# Shaping a miniprotein against a peptidylprolyl isomerase

A tyrosine sits on a loop of this peptidylprolyl isomerase from Pseudoteredinibacter, between an arginine and a glutamine. Our 64-residue binder starts with a helix and its own tail meeting at that aromatic ring. The structures and changes in binding discussed here all come from computation, with nothing measured.

Target: MNLGRSLVKQVSMQTGLGELIFELYPNKAPKTVANFLRYVESKRFNGSDFFRIVTEAHPQTEDPVKIETIQGGLNIDHPNLLESIGHEPTTETGLHHRRGSLSMARYQVGSANGSFFICFRDEPALDFAGARQPDGQGFAVFGQLVDGYPVLDALYARAERDEYLTTPIAIEQVSVLHAP

Starting binder: MRKFNVSEEEVQAYVEQVMAVVMASETGKVSLSPDRLREILGLYNPSDGDLLEEIKKRVRKRQI

Substitutions always refer to the binder, and each round builds on the best design so far.

## Round 1: E8->M + M23->L

In the binder's first helix, E8 has no lasting partner, while M23 touches and hydrogen-bonds to the target's Q108. Consider E8->M + M23->L. Does it raise, lower or preserve predicted binding?

It lowers it sharply. No reliable bound arrangement emerges, so we cannot tell which substitution is responsible.

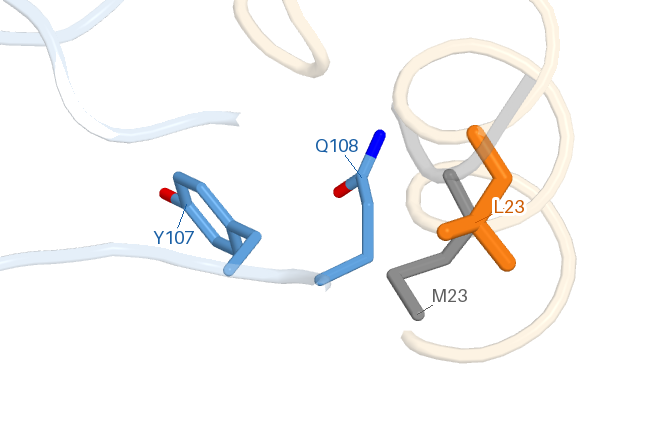
M23->L, overlaid on the earlier pose near Y107 and Q108, with the old side chain gray, the new one orange and target residues blue. Only one of the repeated predictions is pictured each time, with dashes for its possible hydrogen bonds; some don't hold up in repeat predictions, and the text doesn't count them.

## Round 2: K29->N + K57->P + Q63->E

The binder's loop residue K29 contacts target L81. In its third helix, K57 pairs with target D162, and Q63 hydrogen-bonds to target R52 and Q71. Do these substitutions impair predicted binding?

Yes, severely, and the binder's placement becomes uncertain. Proline may disrupt the helix, and both lysine charges go, but the effects cannot be separated.

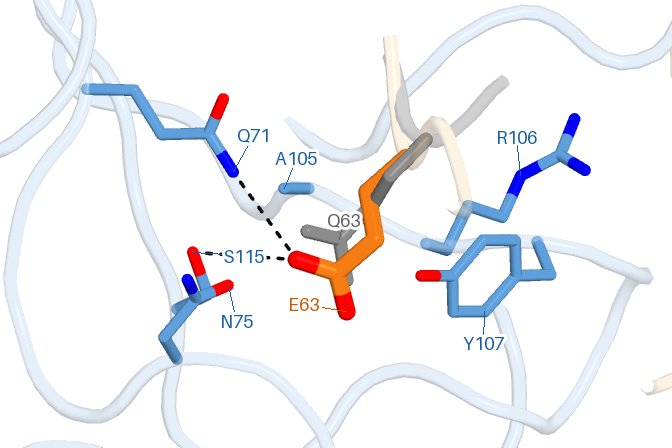
Q63->E with target Q71, N75, A105, R106, Y107 and S115.

## Round 3: M23->F

Binder M23 still lies against target Q108, with a backbone hydrogen bond. Is this predicted to be a worse binder after M23->F?

Yes, it is worse. F23 touches target Y107 and Q108 but loses the hydrogen bond, and binder V30 loses its backbone pairing with target I76. The rigid ring may displace its surroundings.

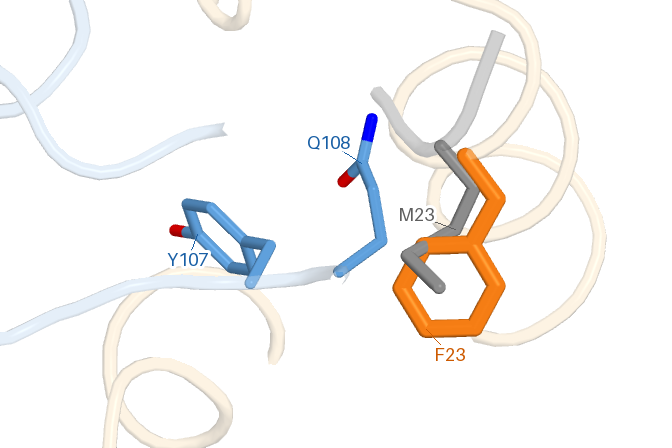
M23->F beside target Y107 and Q108.

## Round 4: R60->A + I64->L

Binder R60 rests against target Y164. The terminal I64 occupies a pocket lined by target I67, T69, A105, F117 and F139. Would you expect R60->A + I64->L to loosen the hold?

No, the predicted hold tightens, and both substitutions carry forward. A60 retains a backbone hydrogen bond to Y164, which binder K57 and K61 now also contact. L64 keeps the pocket contacts except A105, and trades a hydrogen bond with target R106 for one with R52. Leucine may fit better, or alanine may make room for its neighbors.

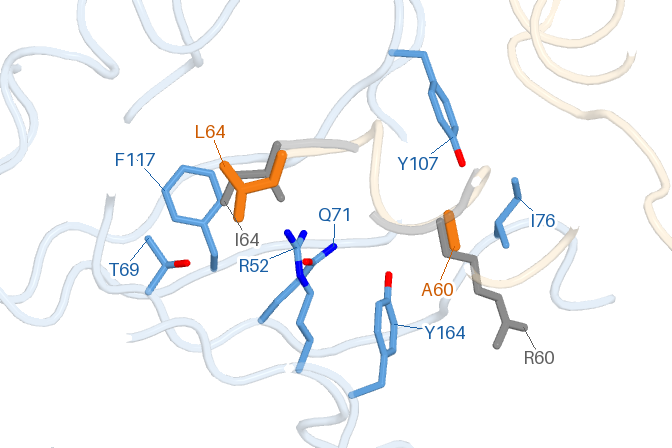
R60->A + I64->L with target R52, T69, Q71, I76, Y107, F117 and Y164.

## Round 5: L32->N + Q63->N + L64->K

Binder L32, in a loop, contacts target I76 and D77. Q63 now hydrogen-bonds to target N75 and R106, and L64 fills the pocket. Should we expect these substitutions to leave binding intact, or change it?

The prediction changes greatly for the worse, with no dependable complex. Burying lysine's charge among nonpolar residues is a plausible cost, though either asparagine could contribute.

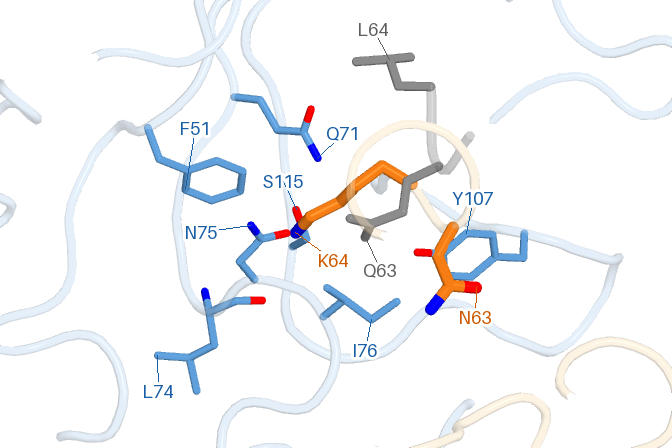
Q63->N + L64->K, overlaid on the earlier pose, with target F51, Q71, L74, N75, I76, Y107 and S115.

## Round 6: M23->E

Binder M23 continues to touch and hydrogen-bond to target Q108. Does M23->E compromise predicted binding?

No, it about matches the best design so far, which stays in place. E23 keeps both interactions, perhaps because glutamate, like methionine, has a flexible, unbranched stem.

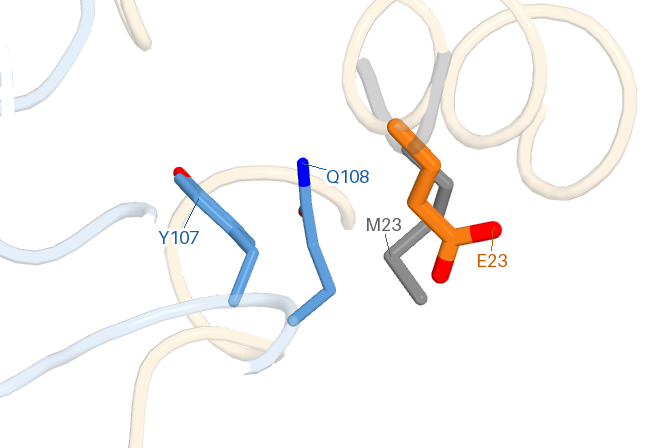
M23->E near target Y107 and Q108.

## Round 7: V22->M

Binder V22, in the first helix, touches only target Y107. Consider V22->M. Does predicted binding rise, fall or hold?

It rises, and M22 is kept. It contacts both I76 and Y107 of the target and gains a backbone hydrogen bond to Y107. The longer side chain probably bridges two greasy surfaces that valine no longer spans.

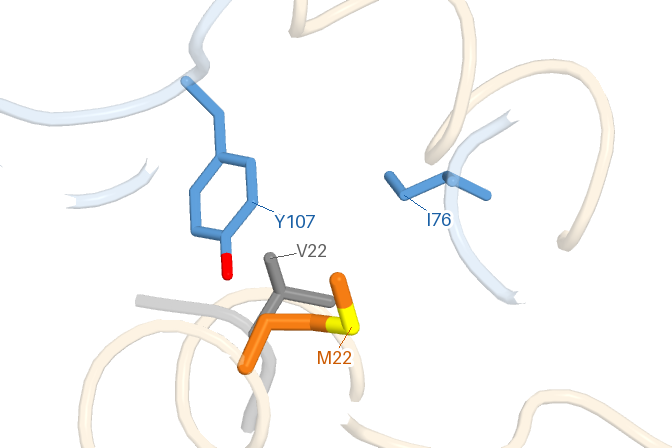
V22->M with target I76 and Y107.

## Round 8: G28->H + L64->Q

Binder G28 only grazes target S84, Y107 and N113, while L64 sits against target F117 and F139. Does G28->H + L64->Q impair predicted binding?

Yes, heavily, leaving no trustworthy pose. Histidine may crowd the loop, and glutamine's polar amide may suit the pocket poorly. Either could suffice.

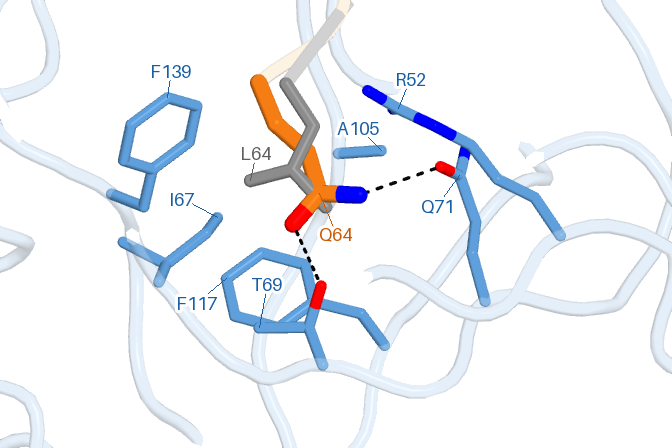
L64->Q with target R52, I67, T69, Q71, A105, F117 and F139.

## Round 9: M23->E

With M22 beside it, binder M23 now touches target Y107 as well as Q108. Is the binder predicted to be worse after M23->E in this setting?

Yes, much worse. E23 keeps its Q108 interactions but does not reach Y107. That small loss hardly explains so large a drop, but the contrast with round 6 suggests that context matters.

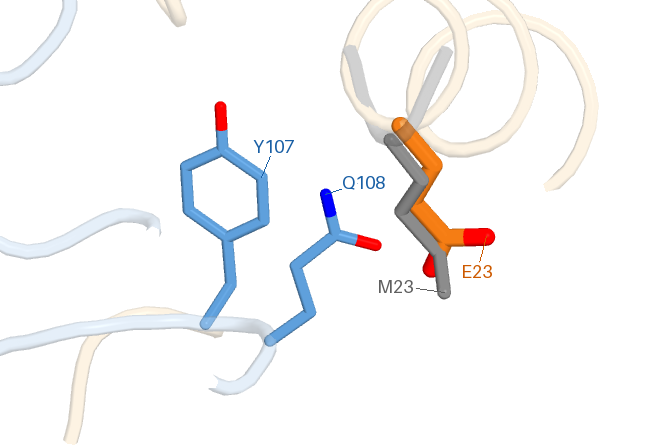
M23->E alongside target Y107 and Q108.

## Round 10: M22->L + M23->V

Together, the binder's two methionines cover target I76, Y107 and Q108. Would you expect M22->L + M23->V to loosen the hold?

Yes, it is predicted to loosen considerably. L22 touches only Y107, V23 just brushes Q108, and both positions lose their hydrogen bonds. These shorter, branched side chains seem to lack the reach.

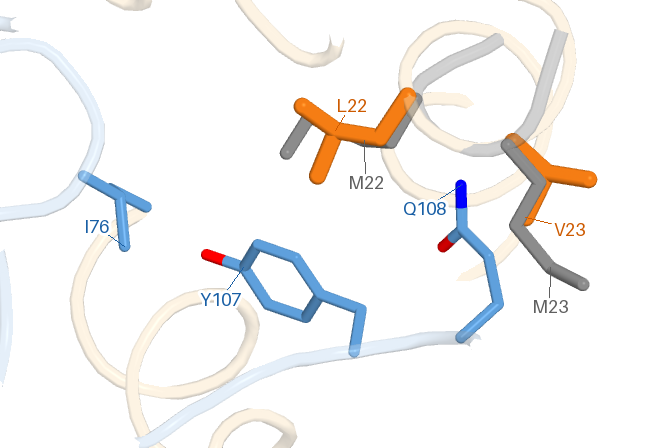
M22->L + M23->V with target I76, Y107 and Q108.

## Round 11: M23->E + E53->A + K61->R

Binder M23 contacts target Y107 and Q108. In the third helix, E53 has no stable partner, while K61 forms a salt bridge with target E163 and a backbone hydrogen bond to Y164. Should we expect binding to stay intact, or change?

The prediction changes for the better, and all three substitutions are kept. E23 preserves methionine's contacts this time, and A53 stays clear of the target. R61 retains lysine's interactions, adds a salt bridge to target D63 and leans on Y164, despite nearing the positive target residues R52 and R132. Arginine's broad charged group may link the two acids, although its contribution is not isolated.

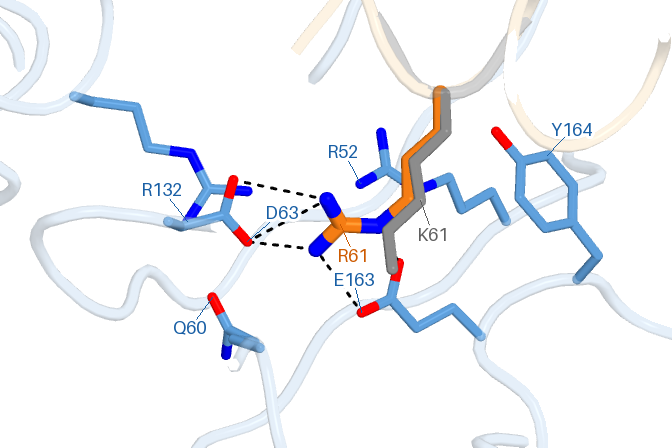
K61->R with target R52, Q60, D63, R132, E163 and Y164.

## Round 12: M22->I + T27->S

Binder M22 spans target I76 and Y107. The loop residue T27 touches target E83 and hydrogen-bonds to S84. Does M22->I + T27->S compromise predicted binding?

Yes, it does. I22 keeps Y107 and bonds to target Q108, but misses I76, as leucine did. S27 holds S84 but loses E83, and binder E23 loses its Y107 contact and Q108 hydrogen bond. Reduced side-chain reach at either position may be responsible.

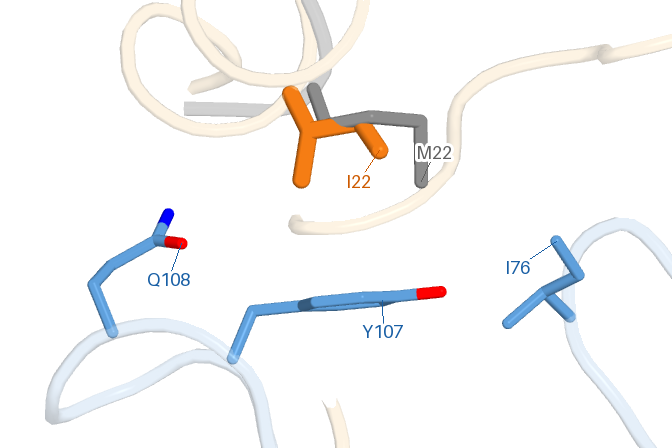
M22->I with target I76, Y107 and Q108.

## Round 13: L32->Q

Binder L32 lies against target D77, with a backbone hydrogen bond. Consider L32->Q. Does it raise, lower or preserve predicted binding?

It lowers it greatly. Q32 makes no persistent target contact, and binder M22 loses both its I76 contact and its Y107 hydrogen bond. Leucine may therefore help position the loop and the neighboring helix.

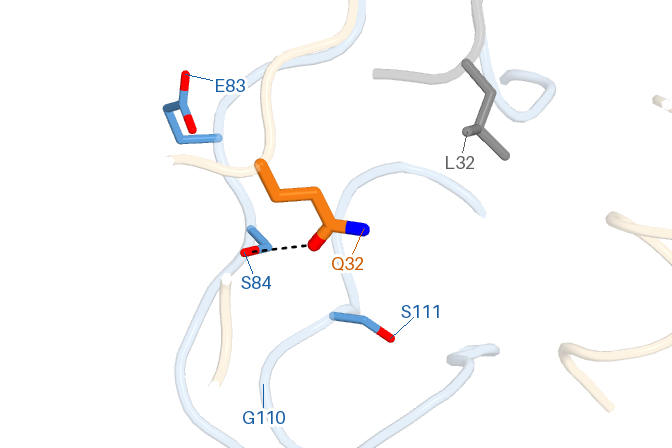
L32->Q, with the old binder overlaid on the new pose, and target E83, S84, G110 and S111.

## Round 14: M22->L + K56->R + L64->M

Binder M22 bridges target I76 and Y107, K56 in the third helix pairs with target D77, and L64 occupies the pocket. Do these substitutions impair predicted binding?

Yes, drastically, and no convincing complex forms. Each preserves charge or greasiness, which suggests that shape matters too, though we cannot say where.

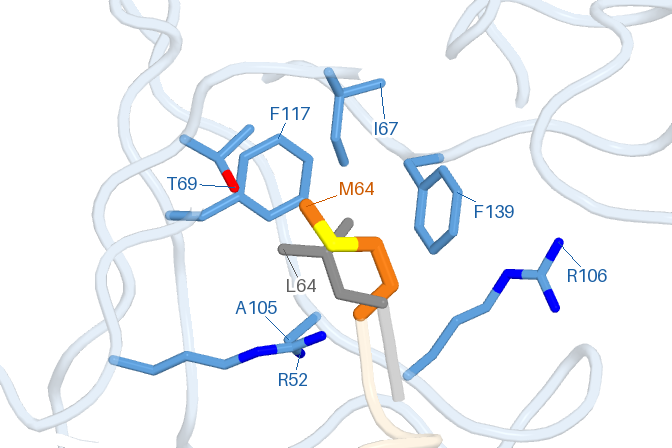
L64->M with target R52, I67, T69, A105, R106, F117 and F139.

## Round 15: E23->K + L32->A + L64->F

Binder E23 contacts target Y107 and Q108, L32 meets target D77, and L64 sits in the pocket. Is the binder predicted to be worse after these substitutions?

Yes, far worse, with its position unresolved. The charge reversal, the trimmed loop side chain and the bulkier pocket residue are all possible causes.

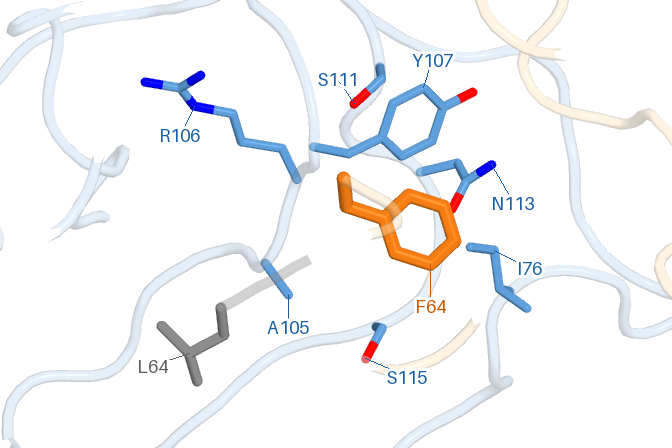
L64->F, overlaid on the earlier pose, with target I76, A105, R106, Y107, S111, N113 and S115.

## Round 16: K29->T + L32->N + Q63->H

Binder K29 runs along target L81, L82 and E83, and L32 touches target D77. Q63 hydrogen-bonds to target N75 and R106. Would you expect these substitutions to loosen the hold?

Yes, the predicted loss is large, and no credible pose remains. Round 13 makes a polar residue at position 32 suspect, but the other substitutions may also hurt.

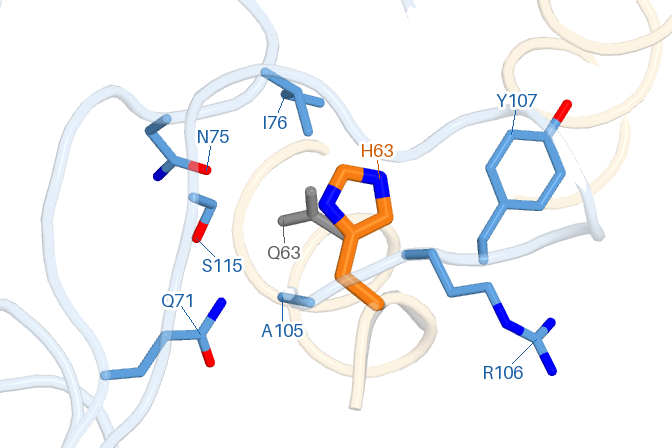
Q63->H with target Q71, N75, I76, A105, R106, Y107 and S115.

## What the predictions favor

The best design comes from round 11 and carries V22->M + M23->E + E53->A + R60->A + K61->R + I64->L. Its modelled interface is confident, and its predicted binding is far better than at the start.

Final binder: MRKFNVSEEEVQAYVEQVMAVMEASETGKVSLSPDRLREILGLYNPSDGDLLAEIKKRVARRQL

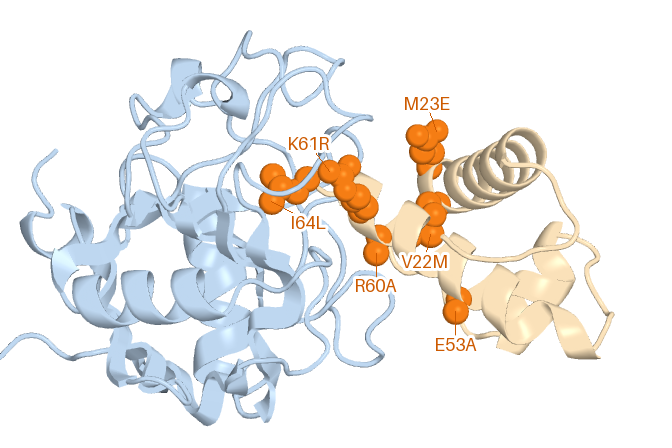
The final complex, with the target pale blue, the binder pale orange and side chains that differ from the start as orange spheres.

Around target Y107, the predictions favor long, flexible side chains. Methionine at binder position 22 reaches I76 as well, which leucine and isoleucine do not. Position 23, facing target Q108, takes methionine or, depending on context, glutamate, while phenylalanine fares worse.

The target's F117 and F139 pocket is modelled with a branched aliphatic residue at binder position 64, leucine in the best design. Polar, charged, aromatic and methionine replacements all fare badly, though always alongside other substitutions. Next door, Q63 supplies hydrogen bonds to target N75 and R106.

The target's acids D77, D162, D63 and E163 pair with positive side chains at binder positions 56, 57 and 61, while alanine suffices at 60. In the binder's loop, T27, G28 and K29 hold target S84, N113 and L81. Above all in that loop, the predictions favor keeping leucine at 32 and avoiding a polar replacement.